Interviewer: The target is a DUF1279 domain-containing protein from Mycena.

Target sequence: MSDPDPAAKNSGITSFQLPPDGLVTTALLWSVIPYGAFVSPAAGSPFLPATQFLHSYVSFKSFKWAFSIMVGLHALESLYTMSLCIKYKASLKTTLAYVATTFFVGLPTWRDLRKRARAQSVIKSD

Starting binder sequence: MSSSFVKFMEKTLLKELAEKASNATEKQKEPIKILAPIVRLIMKEFARMEEDDDDDDDPDDRFFIILKVIFLFFFLMQIIKGIAKK

The predicted pose of the binder on its target:
């Protein structure tokens, strides 16, 4: 009675799960924005036509601002995910997995974490 | 309908694309055809997250959804305007 039993410890989130959606949007944004911000191919490179195409619509400067904002928003969301993992008593390994995934995927990741935690809480109160 | 901010932003983006398509030169037609389904895909994912009733009136969801959709709106609008200059 004086020590936490394993059942109390198991009331939290015990494993990592990829979010059910948001991965396609993640792939698009993390392909296009960093490419537009940082890829400057030399003449003759096979990447030059794609880079010229992108920059005919959006400048390097605009891509760098978009990249900075994307990183900043996802870092903020990663801090939110950290707080959720602490609240839901996730292990260090599970916390690191969720925080890292939130940095790239963002909002779908911490929404799924919160849904899982709430679903687990309802089951336990039965 | 005030609770559907994401759908309003999607509608605005697609309206702008449709306007540019009606006046499109041959060089503008292909980028517009490529961009429209991308806008729909991205915005539908955010709209689905916005209407999820598991988190009714959660201010954390609304805060992050609004910030990310505003970012996406301005970035996508820049691309649309860049296409129109061609």
């Amino acid at each position: 009675m004086s020590d936490p039993d394993p059942a109390a410890k198991n009331s939290g989130i015990t494993s990592f799960q990829l979010p059910p959606d948001g991965l396609v949007t993640t792939a698009l944004l993390w392909s296009v924005i960093p490419y537009g911000a940082f890829v400057s191919p030399a003449a003759g490179s096979p990447f030059l036509p794609a880079t010229q195409f992108l920059h005919s619509y959006v400048s390097f400067k605009s891509f760098k601002w978009a990249f900075s904002i994307m990183v900043g928003l996802h870092a903020l969301e990663s801090l939110y995910t950290m707080s959720l993992c602490i609240k839901y008593k996730a292990s260090l390994k599970t916390t690191l997995a969720y925080v890292a995934t939130t940095f790239f995927v963002g909002l779908p990741t911490w929404r799924d974490l919160r849904k899982r935690a709430r679903a687990q809480s309802v089951i336990k109160s039965d | 309908m005030s609770s559907s901010f994401v759908k309003f932003m999607e509608k605005t983006l697609l309206k702008e694309l449709a306007e540019k398509a009606s006046n499109a030169t041959e060089k503008q037609k292909e980028p517009i055809k490529i961009l429209a389904p991308i806008v729909r895909l991205i915005m539908k994912e955010f709209a689905r997250m916005e209407e999820d009733d598991d988190d009714d009136d959660d201010p954390d969801d609304r805060f992050f959804i609004i910030l990310k959709v505003i970012f996406l709106f301005f970035f996508l609008m820049q691309i649309i305007k860049g296409i129109a200059k061609k």

Designer: All structures and outcomes here are computed predictions, which real binding may not follow.

Interviewer: What does L41A+F71D+I83Y do to the binder?

Designer: It is predicted to be severely damaging. In the starting design, our incumbent, Leu41 meets the target's Val24, Phe71 its Ala66, Ile69 and Leu73, and Ile83 its Tyr57. The mutant cannot be placed reliably. A charge on that greasy patch is my suspect, though the substitutions aren't separated.

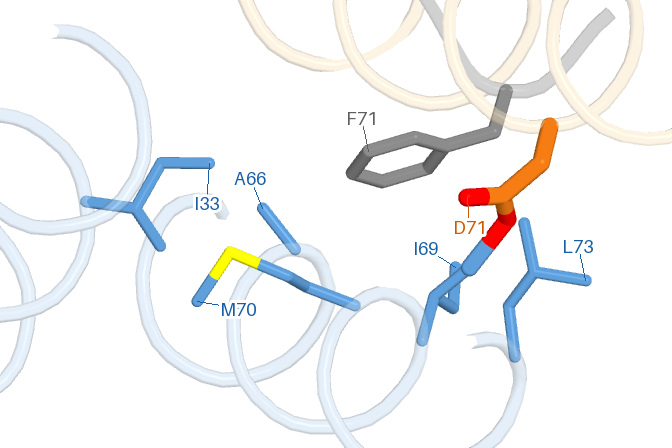
F71D beside target Ala66, Ile69 and Leu73, with the old side chain gray, the new one orange and target residues blue. These views use one predicted model apiece and draw its polar contacts as dashes; the text goes by what most predictions agree on, which may be fewer bonds.

Interviewer: And D55N+D61I+F64Y?

Designer: Predicted affinity is lower. Binder positions 55 and 61 give up salt bridges to the target's Arg111 and Arg114. Phe64 rests against target Leu76, Glu77, Tyr80 and Trp110, whereas tyrosine keeps only Trp110, so its hydroxyl may fit poorly.

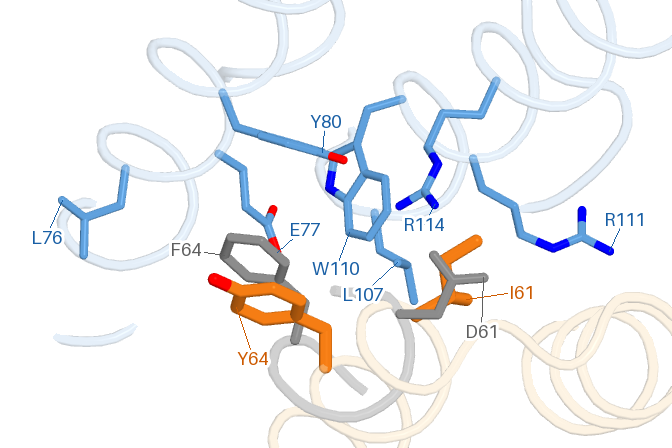
F64Y and D61I with target Tyr80, Trp110, Arg111 and Arg114.

Interviewer: What about F71E alone?

Designer: Predicted binding is greatly reduced, with no dependable placement. This isolates binder position 71: trading a ring for a carboxylate probably leaves a charge stranded against the target's nonpolar helix face.

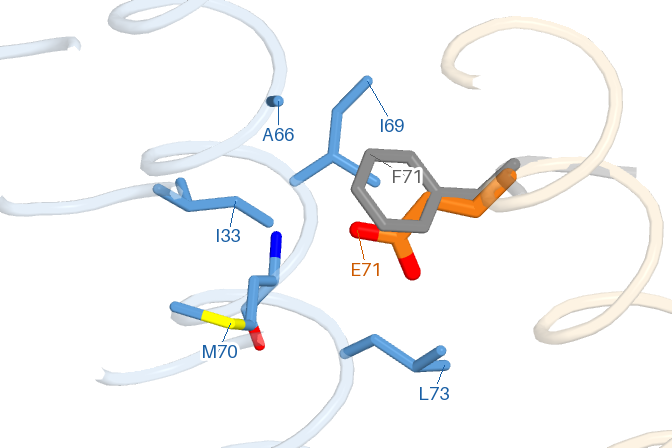
F71E with target Ala66, Ile69 and Leu73.

Interviewer: How does M49Y fare?

Designer: It is expected to help, and becomes the incumbent. Like methionine, the binder's Tyr49 lies against target Leu107 and Pro108 and keeps a backbone hydrogen bond with Arg111. A rigid ring may cover that surface better, but no added contact explains the gain.

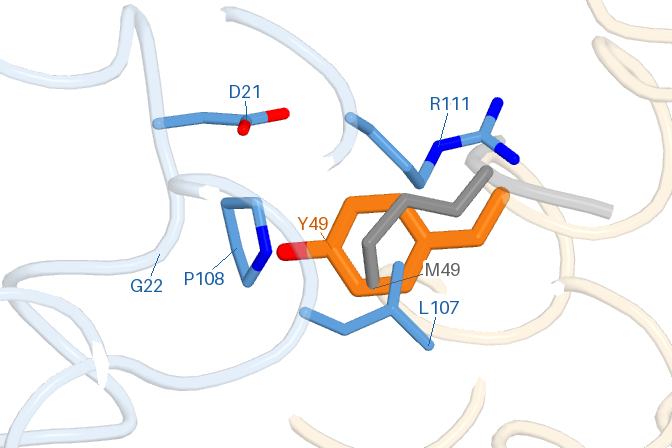
M49Y with target Leu107, Pro108 and Arg111.

Interviewer: E45D+R48Q+D55L?

Designer: That is expected to hurt. The binder's shorter Asp45 still hydrogen-bonds to target Thr25 but nestles against it less. Arg48's salt bridge to target Asp21 becomes a neutral hydrogen bond, plausibly a weaker link. Position 55 has little contact either way.

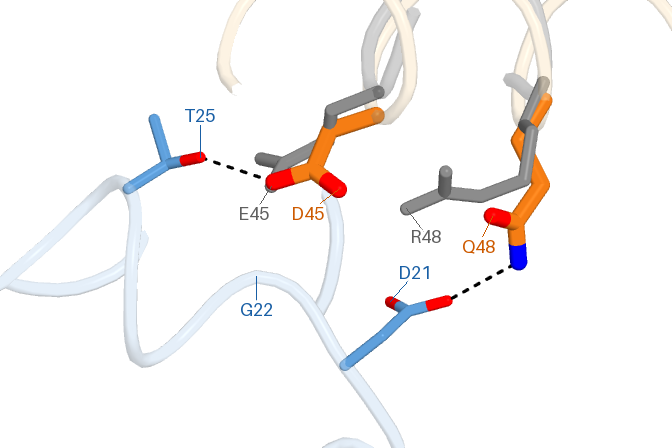
E45D and R48Q with target Asp21, Gly22 and Thr25.

Interviewer: What happens with P31A+R48G+D61L?

Designer: Predicted affinity is lower. The binder's Ala31 retains target Tyr57, but Gly48 abandons Asp21, and Leu61 swaps its arginine salt bridges for contact with Leu107. Glycine can also loosen a helix, so several causes are possible.

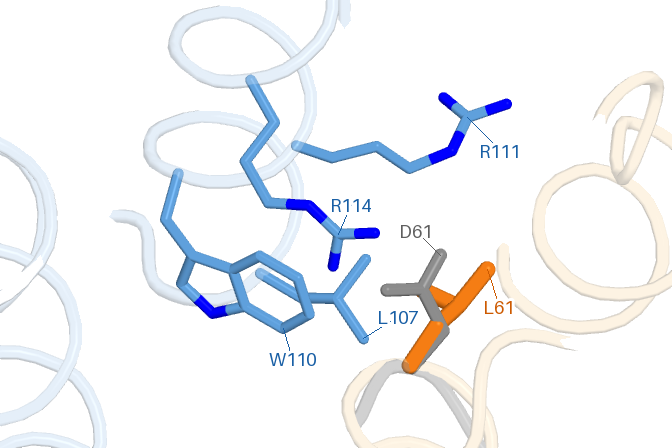
D61L with target Leu107, Trp110, Arg111 and Arg114.

Interviewer: And L41Y+K86Q?

Designer: Predicted binding is improved, making this the incumbent. The binder's Leu41 only grazes target Val24 by now, while the larger tyrosine settles against it. Gln86, like lysine, hydrogen-bonds to the backbone of target Ser56 and touches Tyr57. Either substitution could be responsible.

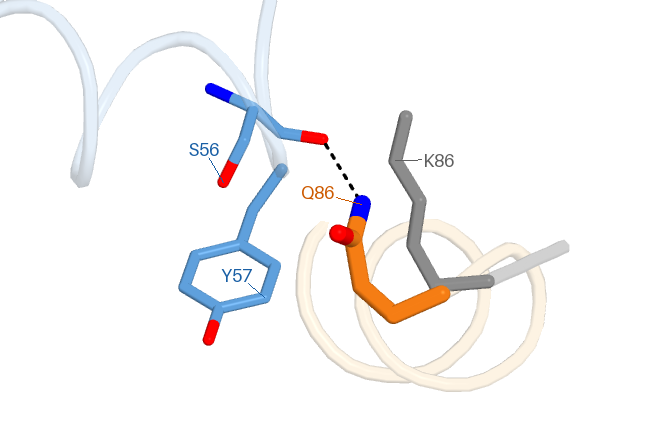
K86Q with target Ser56 and Tyr57.

Interviewer: What of I65P+L67H?

Designer: The pair is predicted to be highly damaging, leaving no trustworthy complex. In the binder's third helix, Ile65 covers target Leu107 and Leu67 covers Leu73. Proline probably disrupts that helix, and histidine is a more polar partner for leucine.

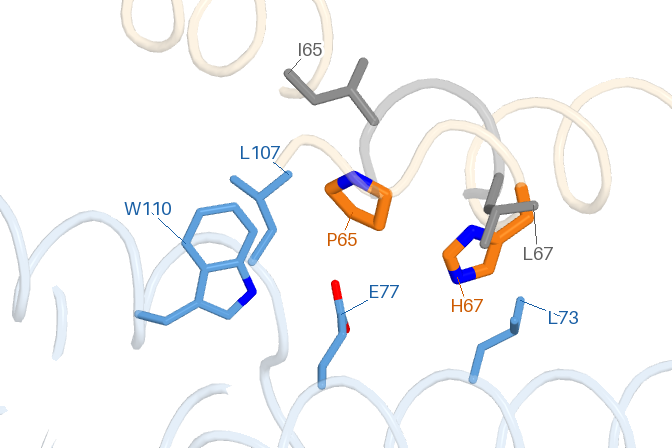
I65P and L67H with target Leu73 and Leu107.

Interviewer: How about D56L+D61L+I70N?

Designer: It is predicted to be tolerated, and the incumbent stays. The binder loses salt bridges from Asp56 to target Arg118 and from Asp61 to Arg111 and Arg114. Leu61 lies against Leu107 and Trp110, perhaps compensating. Position 70 has no lasting target contact.

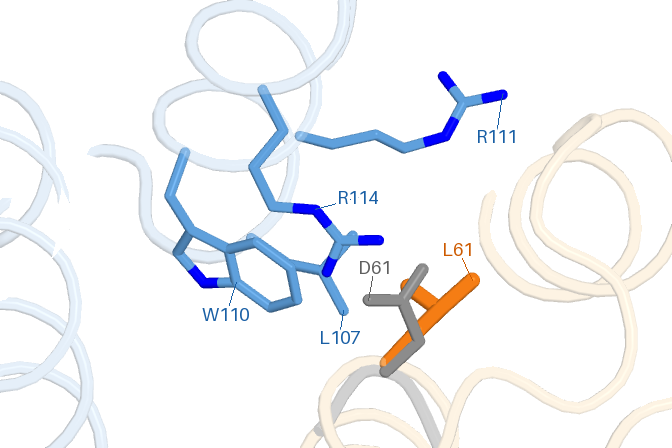
D61L with target Leu107, Trp110, Arg111 and Arg114.

Interviewer: Y41F+F75Y?

Designer: Predicted binding is reduced. The binder's Phe41 still meets target Val24. Tyr75, however, leaves Ile33 and Phe63, which phenylalanine touches, and hydrogen-bonds to Ser62. The new bonding may not repay the lost hydrophobic fit, though the missing hydroxyl at 41 could also matter.

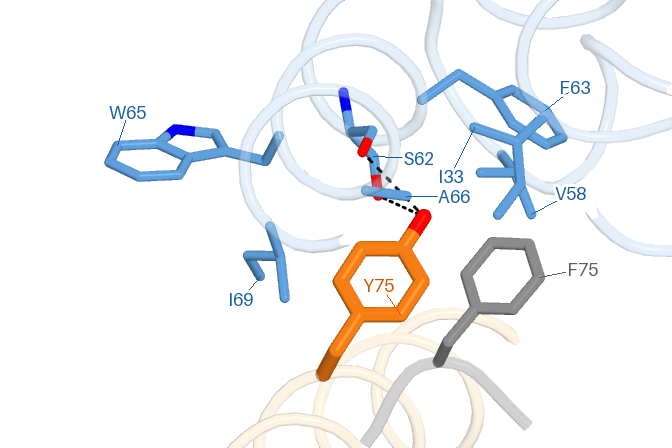
F75Y with target Ile33, Ser62, Phe63 and Trp65.

Interviewer: What comes of F71L+L72I+F75Q?

Designer: Predicted affinity is far lower. The binder's Leu71 keeps only target Ile69, Ile72 loses Leu29, and Gln75 keeps only Ala66. Hydrophobic character alone seems insufficient here, with size and shape likely counting too.

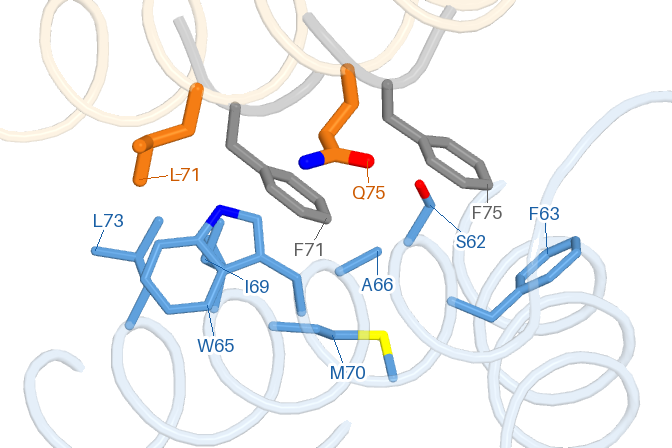
F71L and F75Q with target Phe63, Ala66, Ile69 and Leu73.

Interviewer: And K68E+F74W+Q78E?

Designer: This mutant is predicted to be advantageous and becomes the incumbent. The binder's Trp74 reaches target Trp65, Ala66 and Ile69, where phenylalanine has no steady contact. Glu78 preserves a hydrogen bond to Ser62. Glu68 keeps one to His74, but trades a salt bridge with Glu77 for a nearby like charge. I infer that tryptophan outweighs this, though it isn't tested alone.

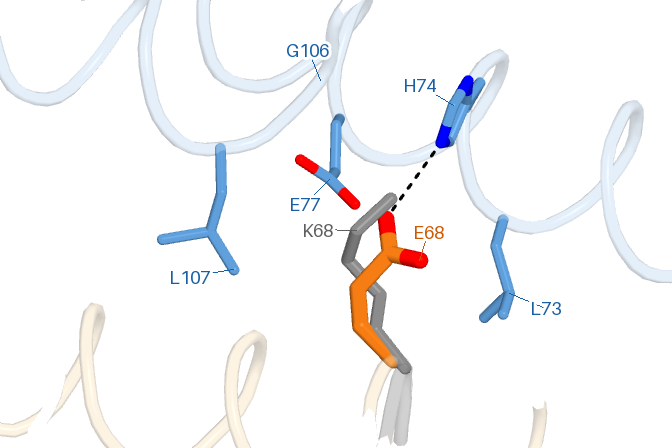
K68E with target His74, Glu77 and Leu107.

Interviewer: What does D52E do?

Designer: Predicted binding is unchanged, so it isn't kept. Either acid on the binder bridges to target Arg111 and Lys115, whose flexible side chains presumably accommodate the extra length.

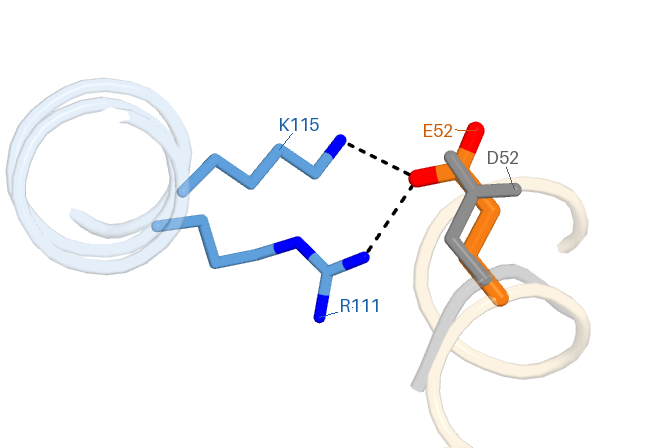
D52E with target Arg111 and Lys115.

Interviewer: L13K+S22K+D56L?

Designer: It is expected to hurt. Binder positions 13 and 22, in the first helix, don't engage the target. Leu56 drops the Arg118 bridge, and Asp52 and Asp61 lose Arg111. D56L appears earlier in a tolerated mutant, so the lysines may be acting indirectly.

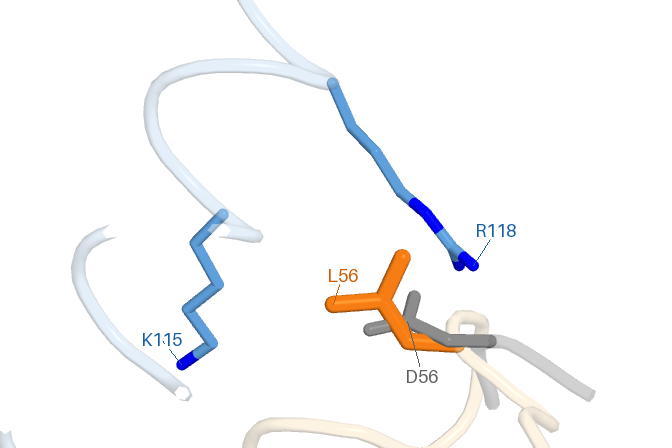
D56L with target Lys115 and Arg118.

Interviewer: And M9I?

Designer: Predicted affinity is about the same. Neither side chain at this position in the binder's first helix holds on to the target.

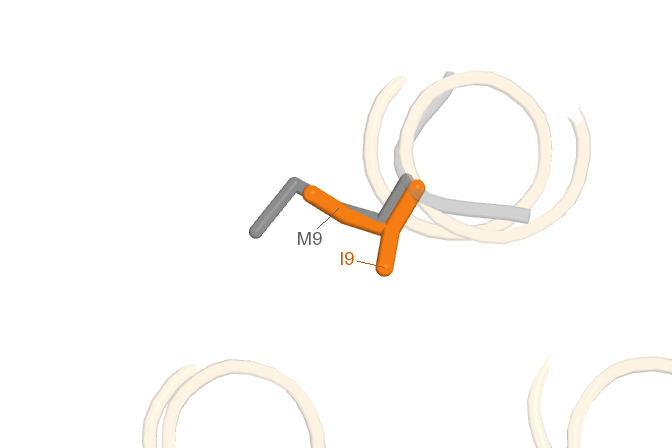
M9I, with no target residue close enough to be drawn.

Interviewer: What about D61L by itself?

Designer: It is predicted to be tolerated, without displacing the incumbent. The binder's leucine keeps target Trp110 and adds Leu107, apparently offsetting the lost arginine bridges. That hints that the cost of P31A+R48G+D61L lies in its other substitutions.

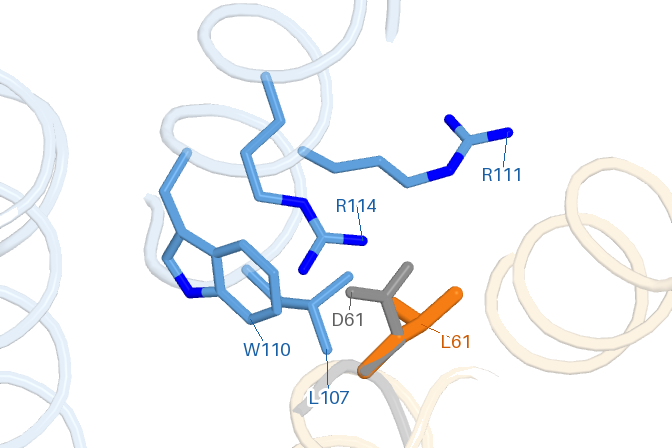
D61L with target Leu107, Trp110, Arg111 and Arg114.

Interviewer: How does D53E+W74Y+G82F turn out?

Designer: Predicted binding is sharply reduced. The binder's Tyr74 merely brushes target Ser62 and Trp65, losing tryptophan's broad coverage. Phe82 meets Ser56 and Tyr57 but may crowd Gln86, which loses Tyr57. Position 53 stays marginal. Losing tryptophan is a plausible cause, though unproven.

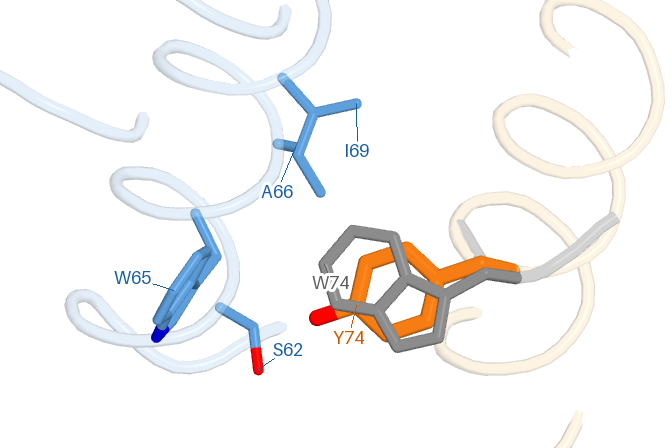
W74Y with target Ser62, Trp65, Ala66 and Ile69.

Interviewer: D52K+D58E+E68N?

Designer: Predicted binding is essentially unchanged. Binder positions 52 and 58 lose their salt bridges to the target's basic helix, while Asn68 hydrogen-bonds to Glu77 and touches Leu73 and Leu107. Relieving the repulsion at 68 may balance those losses.

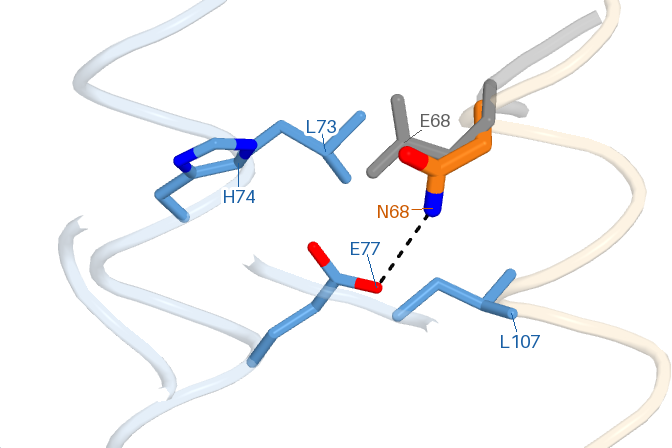
E68N with target Leu73, His74, Glu77 and Leu107.

Interviewer: And F8D+D52E?

Designer: This is predicted to be tolerated, with no gain. Binder position 8 is off the interface, and Glu52 keeps target Arg111 and Lys115. Asp55 takes over Arg118 from Asp56, suggesting that neighbouring acids can substitute for each other.

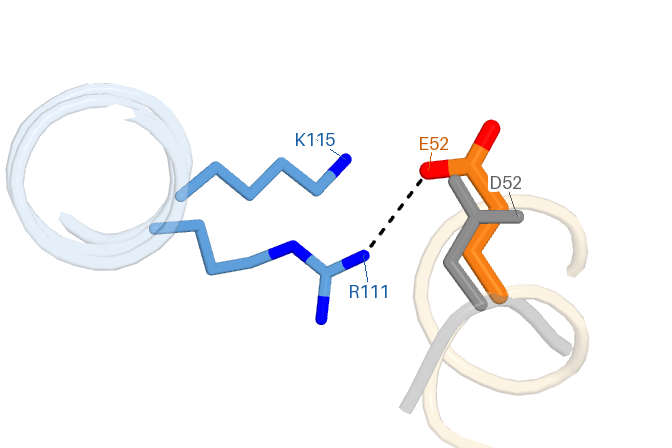
D52E with target Arg111 and Lys115.

Interviewer: Which design is best overall?

Designer: The incumbent carrying L41Y+M49Y+K68E+F74W+Q78E+K86Q. Its predicted binding is much improved over the start, and its interface is modelled with confidence.

Final binder sequence: MSSSFVKFMEKTLLKELAEKASNATEKQKEPIKILAPIVRYIMKEFARYEEDDDDDDDPDDRFFIILEVIFLFWFLMEIIKGIAKQ

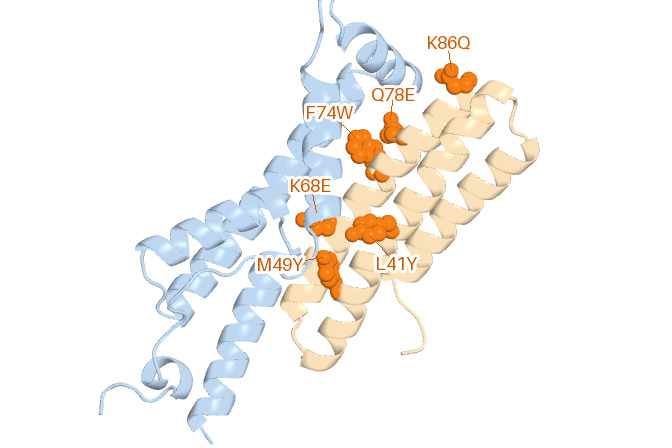
The final complex, with the target pale blue, the binder pale orange and side chains that differ from the start as orange spheres.

Interviewer: What does this target want from a binder?

Designer: The predictions favor large hydrophobic side chains along the binder's third helix. Phe71 against target Ala66, Ile69, Met70 and Leu73 has the clearest support. Grouped substitutions also point to Trp74 by target Trp65, Phe75 by Ile33 and Phe63, and Phe64 by Tyr80 and Trp110. In the binder's second helix, they favor Tyr49 over target Pro108 and, less certainly, Tyr41 by Val24 and Arg48 paired with Asp21.

Binder acids at 52, 56, 58 and 61 complement the target's Arg111, Arg114, Lys115 and Arg118, but individual bridges look expendable, and leucine serves about as well at 61. The predictions argue against an acid at 71 and, more tentatively, against smaller or more polar replacements for the third helix's aromatics, or a proline within that helix.